# Nanobody substitutions at the surface of a nucleotidyltransferase domain protein

A helix-borne tryptophan, surrounded by binder side chains, is the most distinctive residue of this site. The target is a nucleotidyltransferase domain-containing protein from Candidatus Desantisbacteria, and the binder is a 126-residue nanobody, numbered sequentially along its chain. All structures and binding effects described here come from computation rather than measurement.

Target sequence: MKLFEEWQDRNEQGAKILKRCKAVLCDIVPNAELILYGSSARGKIDHESDIDILVLVNTLVDWNLTDTIRNAIYDISLEENVVISTIIREKSLWMSPDYCLLPLYQNINREGVMVK

Starting nanobody: EVQLVESGGGLVQAGDSLRLSCTASGRTLNNYFMAWFRQAPGKEREFVSVIRMSGGNTDYADSVRGRFSISADSAKNTVYLQMNSLKPEDTAVYYCAVNPDYIPGVGYLSRDYFHWGQGTQVTVSS

Backbone model:
């Protein structure tokens, strides 16, 4: 994965948005991990495409957690006038053998930016 | 609480058609994916089809592609599975399931789905 500090130096406004997301996620689930991936991770955040984020949690993913996270991220997306596309998974599922060979998993491992 | 109720199963002959329904209650599922899985006796649940409740993006298992068609009525919180040209190997209990998002390549994993209906039996005799 790429270093957040290096990505942040080229993406100050994007980093503010992602830090807001990270702060809200940690209020919902302590120790939640937030990973930026896709075109925004390779370049700059762009209003014409989704900001793609992966949320990894160490607890059961159910209806209430999913709704709470999505609503919080949606509120930020409205205030910042961006579109945020969110995948939410248990970290143990994401790290399982079923995921490790997927192009998406490998792309995130290579190009993803873990938000600090 | 969310409840998923499947209906439309039955006993039919090979070559016949059936239409399954799954209605969700207790919550609006507009931003969710709903899927059909099936389980034959002695086998693991296998993916059949998935749809985004709003937007209509779909995918199918290769074994049913071209014969089955999934559709949604998001206003009714209902997903449908139109099953044509049924074969004896389609005999199974069919379940609907919900996932907040779908990842191509792993959306066929039952572990990705956190809520399930009780199932409806489909039996296809030769």
């Amino acid at each position: 994965m790429k270093l957040f500090e290096e990505w942040q130096d080229r993406n100050e406004q994007g980093a503010k948005i992602l830090k807001r997301c990270k702060a809200v996620l940690c209020d919902i689930v302590p120790n939640a991990e937030l990973i930026l991936y896709g075109s925004s991770a390779r370049g700059k955040i762009d209003h014409e495409s989704d900001i793609d984020i992966l949320v990894l949690v160490n607890t059961l993913v159910d209806w209430n957690l999913t709704d709470t996270i999505r609503n919080a991220i949606y509120d930020i997306s409205l205030e910042e006038n961006v579109v945020i596309s969110t995948i939410i998974r248990e970290k143990s599922l994401w790290m399982s053998p079923d995921y490790c060979l997927l192009p998406l998993y490998q792309n995130i491992n290579r190009e993803g930016v873990m938000v600090k | 609480e969310v409840q998923l109720v499947e209906s439309g199963g039955g006993l039919v002959q090979a070559g016949d058609s059936l239409r399954l329904s799954c209605t969700a209650s207790g919550r609006t599922l507009n931003n969710y994916f709903m899927a059909w899985f099936r389980q034959a006796p002695g086998k693991e649940r296998e993916f059949v089809s998935v749809i985004r409740m709003s937007g209509g993006n779909t995918d199918y298992a290769d074994s049913v592609r071209g014969r089955f068609s999934i559709s949604a009525d998001s206003a009714k919180n209902t997903v449908y599975l139109q099953m044509n040209s049924l074969k004896p190997e389609d005999t199974a209990v069919y379940y609907c399931a919900v996932n907040p998002d779908y990842i191509p390549g792993v959306g066929y994993l039952s572990r990705d789905y956190f809520h399930w209906g009780q199932g409806t039996q489909v039996t296809v005799s030769s």

The tryptophan, target W63, initially meets binder V2 in the framework, R27, L29 and Y32 in CDR1, and V98, F114 and H115 in CDR3. CDR3 also extends over the target strand I87 to R89 and toward target D98, Y99 and L102. Each candidate is made from the best design so far, called the template, and compared with it.

## N to D at position 31, D to A at position 112

For N to D at position 31 with D to A at position 112, the predicted outcome is essentially no change in affinity. In CDR1, N31 only grazes target R70, whereas D31 hydrogen-bonds to it through the backbone. In CDR3, A112 gives up the aspartate's salt bridge to target R89 and hydrogen bond to target Y99, while binder I103 gains contact with target L104. Either the lost bonds are worth little or the gains offset them. The template is unchanged.

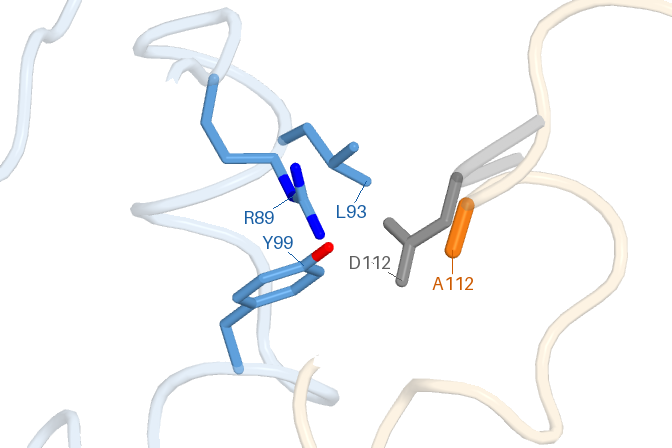
D to A at position 112 beside target R89, L93 and Y99, with the old side chain gray, the new one orange and target residues blue. Here and below, any dashes link polar atoms that lie close in one sampled model; only those that persist from model to model count as bonds in the text.

## P to K at position 100, D to V at position 112

Introduced together, P to K at position 100 and D to V at position 112 give a predicted affinity that is severely compromised. No reliable pose emerges, and the pair is dropped. In the template, P100 lies against target T66 and makes a backbone hydrogen bond to target R70. Lysine may both loosen CDR3 and bring an unwelcome positive charge near that arginine.

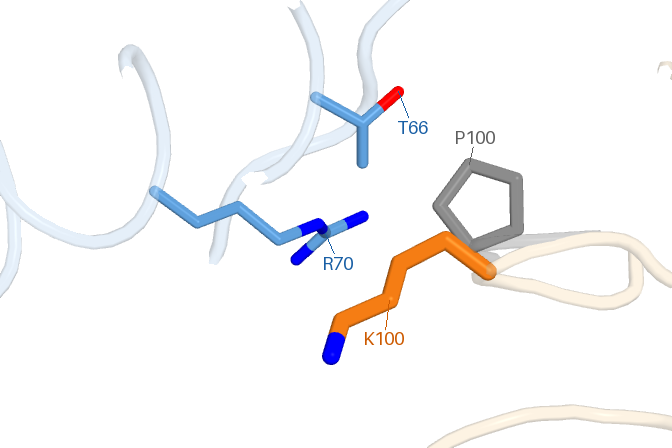
P to K at position 100, with target T66 and R70.

## D to V at position 112

Modelling D to V at position 112 alone gives improved binding to the target. Valine forfeits the bonds to target R89 and Y99 and only brushes the tyrosine. Binder V106 gains packing on target D98, while binder I103 loses it on target R89. Since binder D101 already pairs with R89, a second carboxylate may not repay the cost of shedding its water. This candidate becomes the template, and its result implicates K100 in the preceding loss.

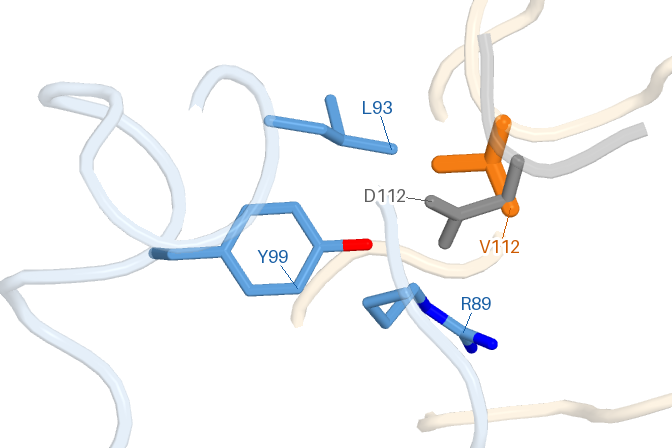
D to V at position 112, with target R89, L93 and Y99.

## H to M at position 115

Once H to M at position 115 is made, the binder is expected to grip the target far more loosely than the template does. H115, at the end of CDR3, rests against target W63, but methionine makes no lasting contact. A flat, polar ring probably suits the indole better than a flexible chain does. Histidine stays.

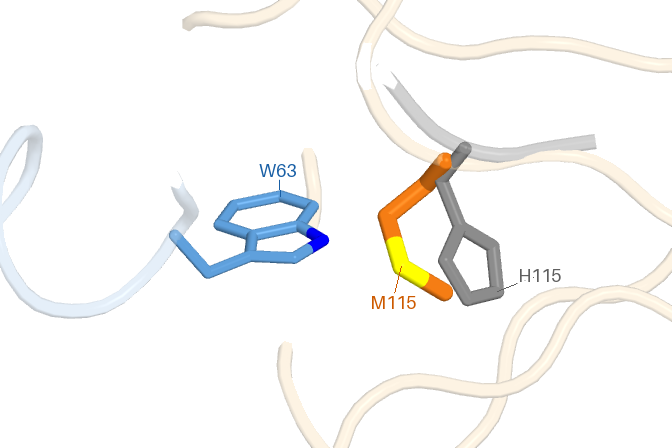
H to M at position 115, with target W63.

## R to V at position 27, G to I at position 105

For the candidate with R to V at position 27 and G to I at position 105, the computed result is a large loss of binding. No dependable pose is found. Valine cannot reproduce the salt bridge from R27 to target D67 and has less reach toward target W63. Isoleucine may also strain CDR3 where G105 skims target L102. The effects cannot be separated, and neither substitution is kept.

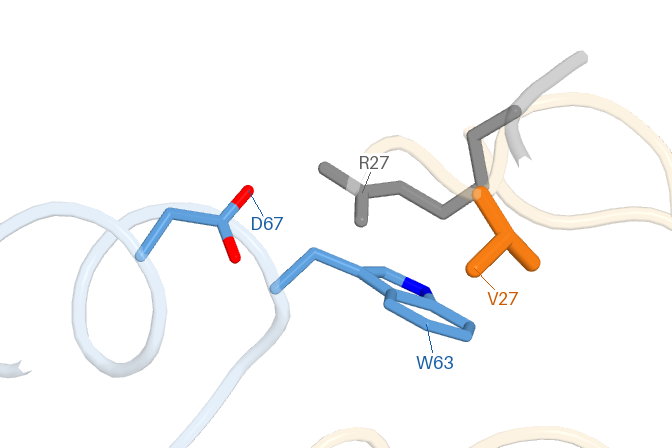
R to V at position 27, laid onto the template's pose, with target W63 and D67.

## T to S at position 28, N to G at position 31, N to S at position 99

With T to S at position 28, N to G at position 31 and N to S at position 99, the predicted outcome is a gain of affinity. The contacts do not explain it. Binder residue 28 stays off the target, residue 31 keeps the backbone hydrogen bond to target R70 seen in the current template, and residue 99 still only grazes target R89. Smaller side chains may let the loops settle more easily. All three pass into the new template.

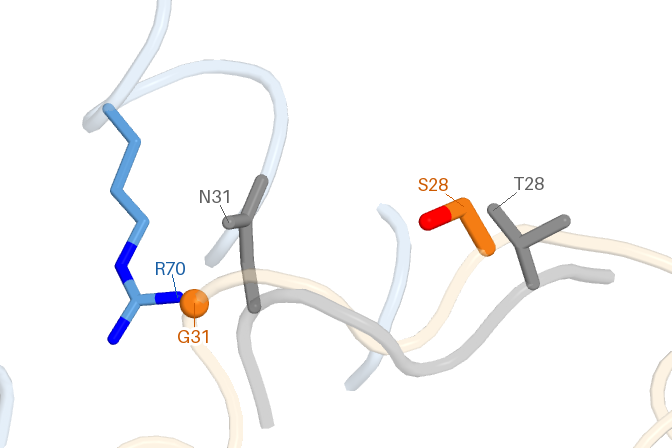
N to G at position 31 and T to S at position 28, with target R70.

## Y to F at position 32, I to V at position 103

Together, Y to F at position 32 and I to V at position 103 give a modelled affinity that is reduced. F32 preserves the packing on target W63 and T66 but lacks the hydroxyl that bonds to target D67. V103 still skims target L102 and L104 but loses isoleucine's light touch on target I87, W94 and Y99. Either change could be responsible, and the template stands.

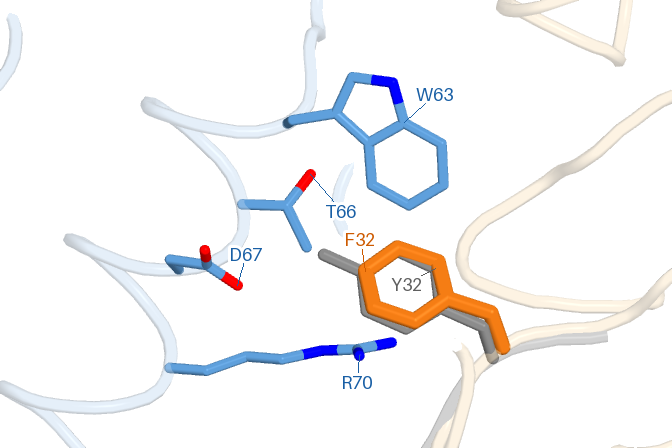
Y to F at position 32, with target W63, T66, D67 and R70.

## Y to L at position 32

The model for Y to L at position 32 shows greatly impaired binding. Leucine still meets target W63 but engages neither T66 nor D67. Although binder P100 gains contact with W63, binder L29 loses its packing there and H115 its hydrogen bond, and binder G31 releases target R70. The tyrosine appears to organize its neighbors as well as make its own contacts, and it is retained.

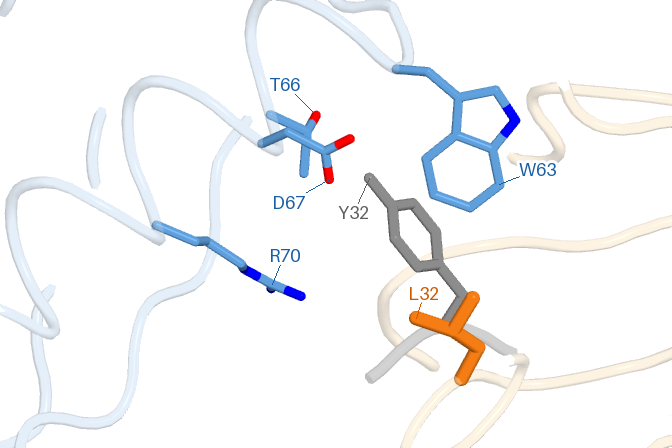
Y to L at position 32, with target W63, T66, D67 and R70.

## R to K at position 111

Once R to K at position 111 is made, the binder is predicted to hold the target about as tightly as the template does. Both CDR3 side chains lie against target L93 and form a salt bridge with target D98. Lysine loses the hydrogen bond to target S96 but adds packing on D98. A long, positively charged side chain therefore seems sufficient. The template keeps arginine.

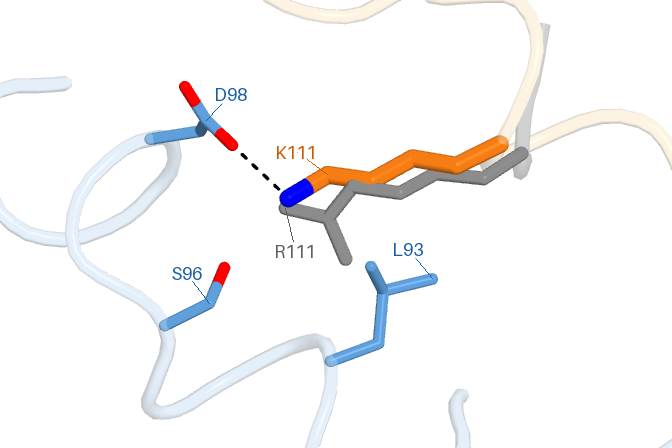
R to K at position 111, with target L93, S96 and D98.

## F to W at position 114

When F to W at position 114 is examined, the computed result is weaker binding than the template's. Both rings sit against target V61, D62 and W63. With tryptophan, however, binder R111 loses its packing on target L93 and binder H115 its hydrogen bond to W63. The larger ring may displace nearby parts of CDR3 without reaching anything new. Phenylalanine remains.

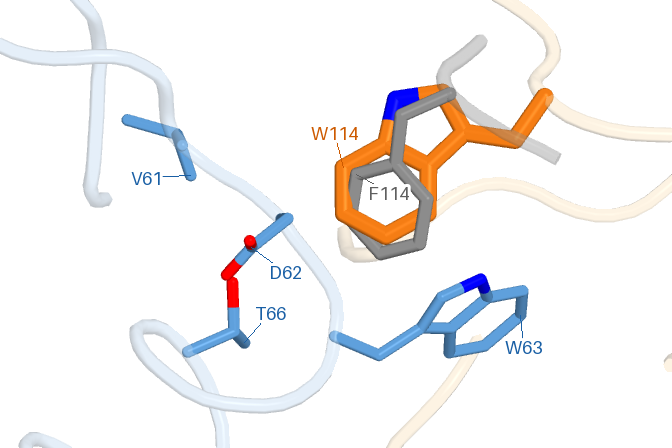
F to W at position 114, with target V61, D62, W63 and T66.

## Y to W at position 32, D to S at position 101, G to L at position 105

For Y to W at position 32, D to S at position 101 and G to L at position 105, the predicted outcome is a large loss of affinity. The complex has no trustworthy pose. Tryptophan removes the hydroxyl that serves target D67, serine cannot form the salt bridge to target R89, and leucine adds bulk near target L102. Any of these could contribute, and none is adopted.

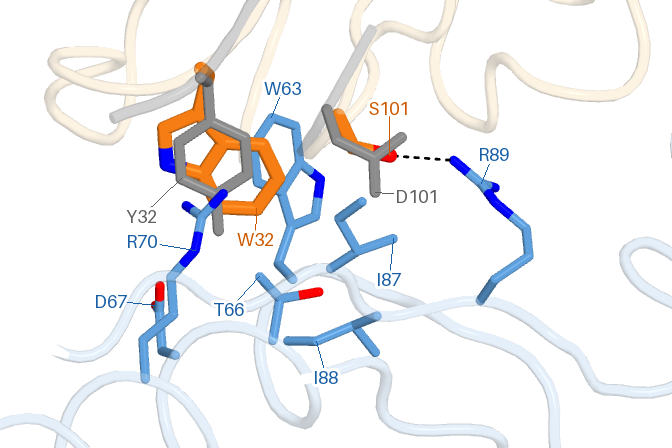
Y to W at position 32 and D to S at position 101, with target W63, T66, D67, R70, I87, I88 and R89.

## Y to M at position 32, V to L at position 98, Y to Q at position 108

Combining Y to M at position 32, V to L at position 98 and Y to Q at position 108 gives an expected affinity that is sharply reduced. The binder cannot be placed with confidence. In the template, Y32 and V98 both flank target W63, while binder Y108 hardly reaches target D98. Losing the ring and hydroxyl at position 32 is a plausible cause, given the leucine result, but it is not isolated here. The candidate is discarded.

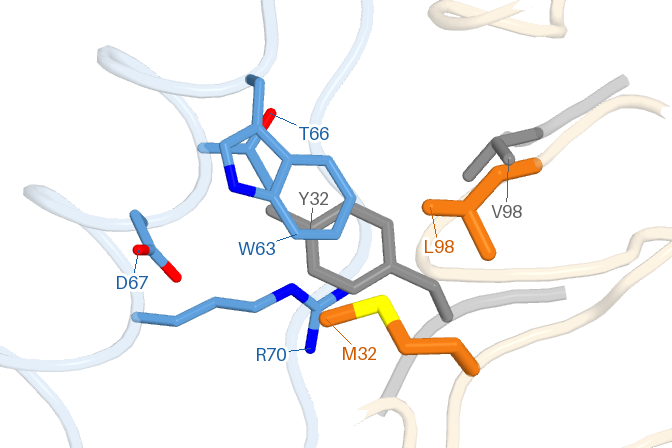
Y to M at position 32 and V to L at position 98, with target W63, T66, D67 and R70.

## G to S at position 105, L to I at position 109

Modelling G to S at position 105 with L to I at position 109 gives strongly impaired binding. The direct contacts scarcely differ: S105 skims target L102 and I109 lies against target D98, as their predecessors do. Binder V106 does lose its packing on D98, but this hardly explains so large a drop. The loop may need glycine's backbone freedom or leucine's shape. The template is unchanged.

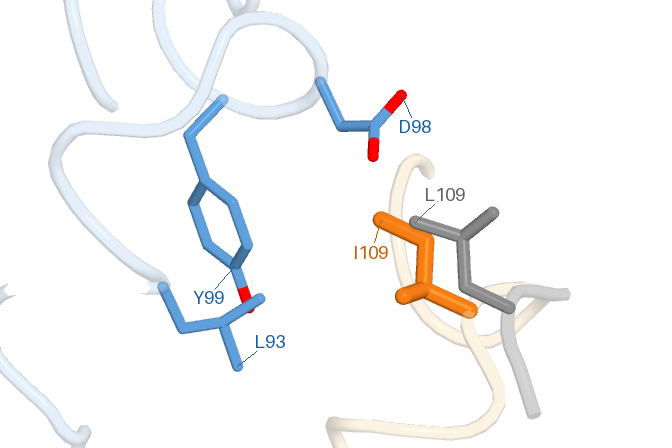
L to I at position 109, with target L93, D98 and Y99.

## R to M at position 27

Once R to M at position 27 is made, the predicted grip on the target is much looser than the template's. Methionine keeps the packing on target W63 but cannot form the salt bridge to target D67. Hydrogen bonds also disappear between binder Y32 and target D67, binder G31 and target R70, and binder H115 and target W63. The charged tip of arginine seems to steady this whole network, so R27 stays.

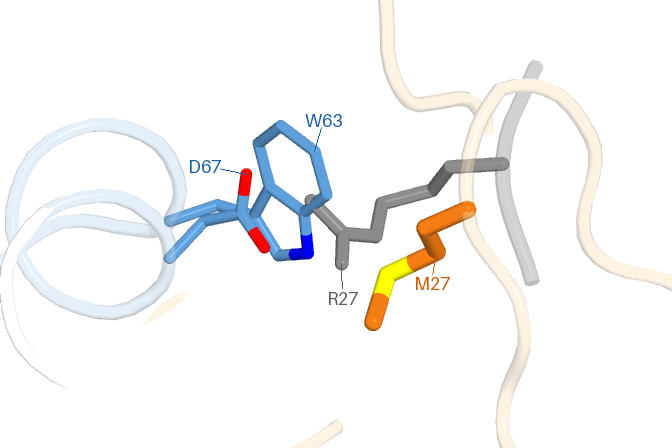
R to M at position 27, with target W63 and D67.

## R to N at position 111, V to F at position 112

For R to N at position 111 with V to F at position 112, computed binding falls far below the template's. Short, neutral N111 loses the contacts with target L93, S96 and D98. F112 packs against target Y99, as valine does in the current template, but the pose shifts. Binder Y32 leaves target T66, binder V106 leaves target D98, and binder H115 loses its bond to target W63. Lost charge, added bulk or both may be responsible, and neither substitution is kept.

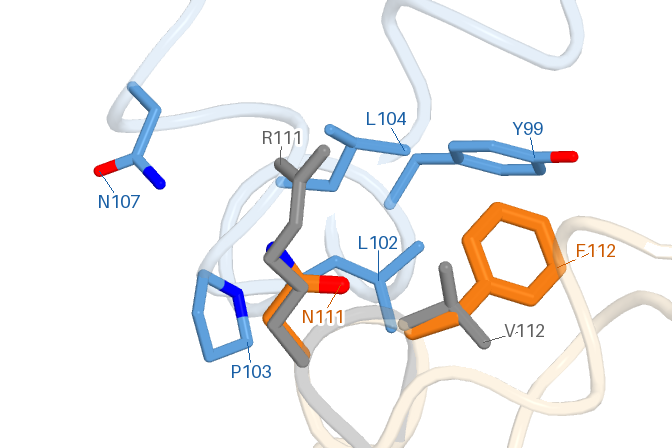
R to N at position 111 and V to F at position 112, with the template laid onto the candidate's pose and target Y99, L102, P103, L104 and N107 drawn.

## M to V at position 34, I to F at position 103

With M to V at position 34 and I to F at position 103, the predicted outcome is a large gain of affinity. Binder residue 34 makes no steady target contact in either form. F103 packs against target I87, L102 and L104, which isoleucine only brushes. Binder R27 gains a hydrogen bond to target N64, and binder S99 and P100 engage target R89, although binder F114 leaves target V61. Better filling of the hydrophobic patch is the likeliest explanation, but an indirect effect of V34 cannot be excluded. Both substitutions are kept.

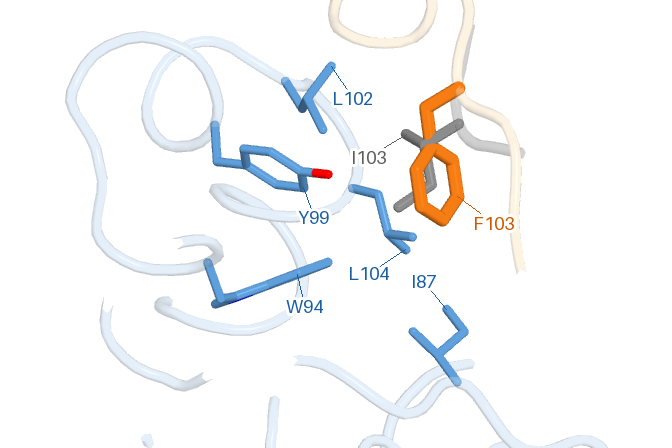
I to F at position 103, with target I87, W94, Y99, L102 and L104.

## The resulting design and the preferences of the site

This last candidate is the best overall, with a confidently modelled interface and far better predicted binding than the starting nanobody. It carries S28, G31, V34, S99, F103 and V112.

Final sequence: EVQLVESGGGLVQAGDSLRLSCTASGRSLNGYFVAWFRQAPGKEREFVSVIRMSGGNTDYADSVRGRFSISADSAKNTVYLQMNSLKPEDTAVYYCAVSPDYFPGVGYLSRVYFHWGQGTQVTVSS

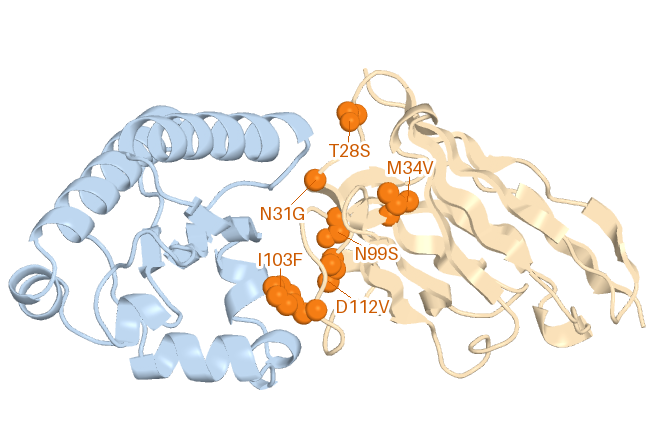
The whole final complex, with the target pale blue, the binder pale orange and side chains that differ from the start shown as orange spheres.

The predictions favor a close enclosure of target W63, with polar bonds to the neighboring D67. The clearest preferences on the binder are arginine at 27, tyrosine at 32, histidine at 115 and phenylalanine at 114. Purely hydrophobic replacements at 27, 32 or 115 are best avoided, as is a larger ring at 114.

Across the rest of CDR3, the predictions favor a long cation at 111 for target D98, valine over aspartate at 112 beside target Y99, and proline over lysine at 100 near target R70. An aromatic side chain at 103 appears to suit target I87, L102 and L104, although it is tested only alongside V34. Binder D101, which pairs with target R89, and binder G105 are prudent to keep, since every candidate that alters them loses predicted affinity, though always with other substitutions present.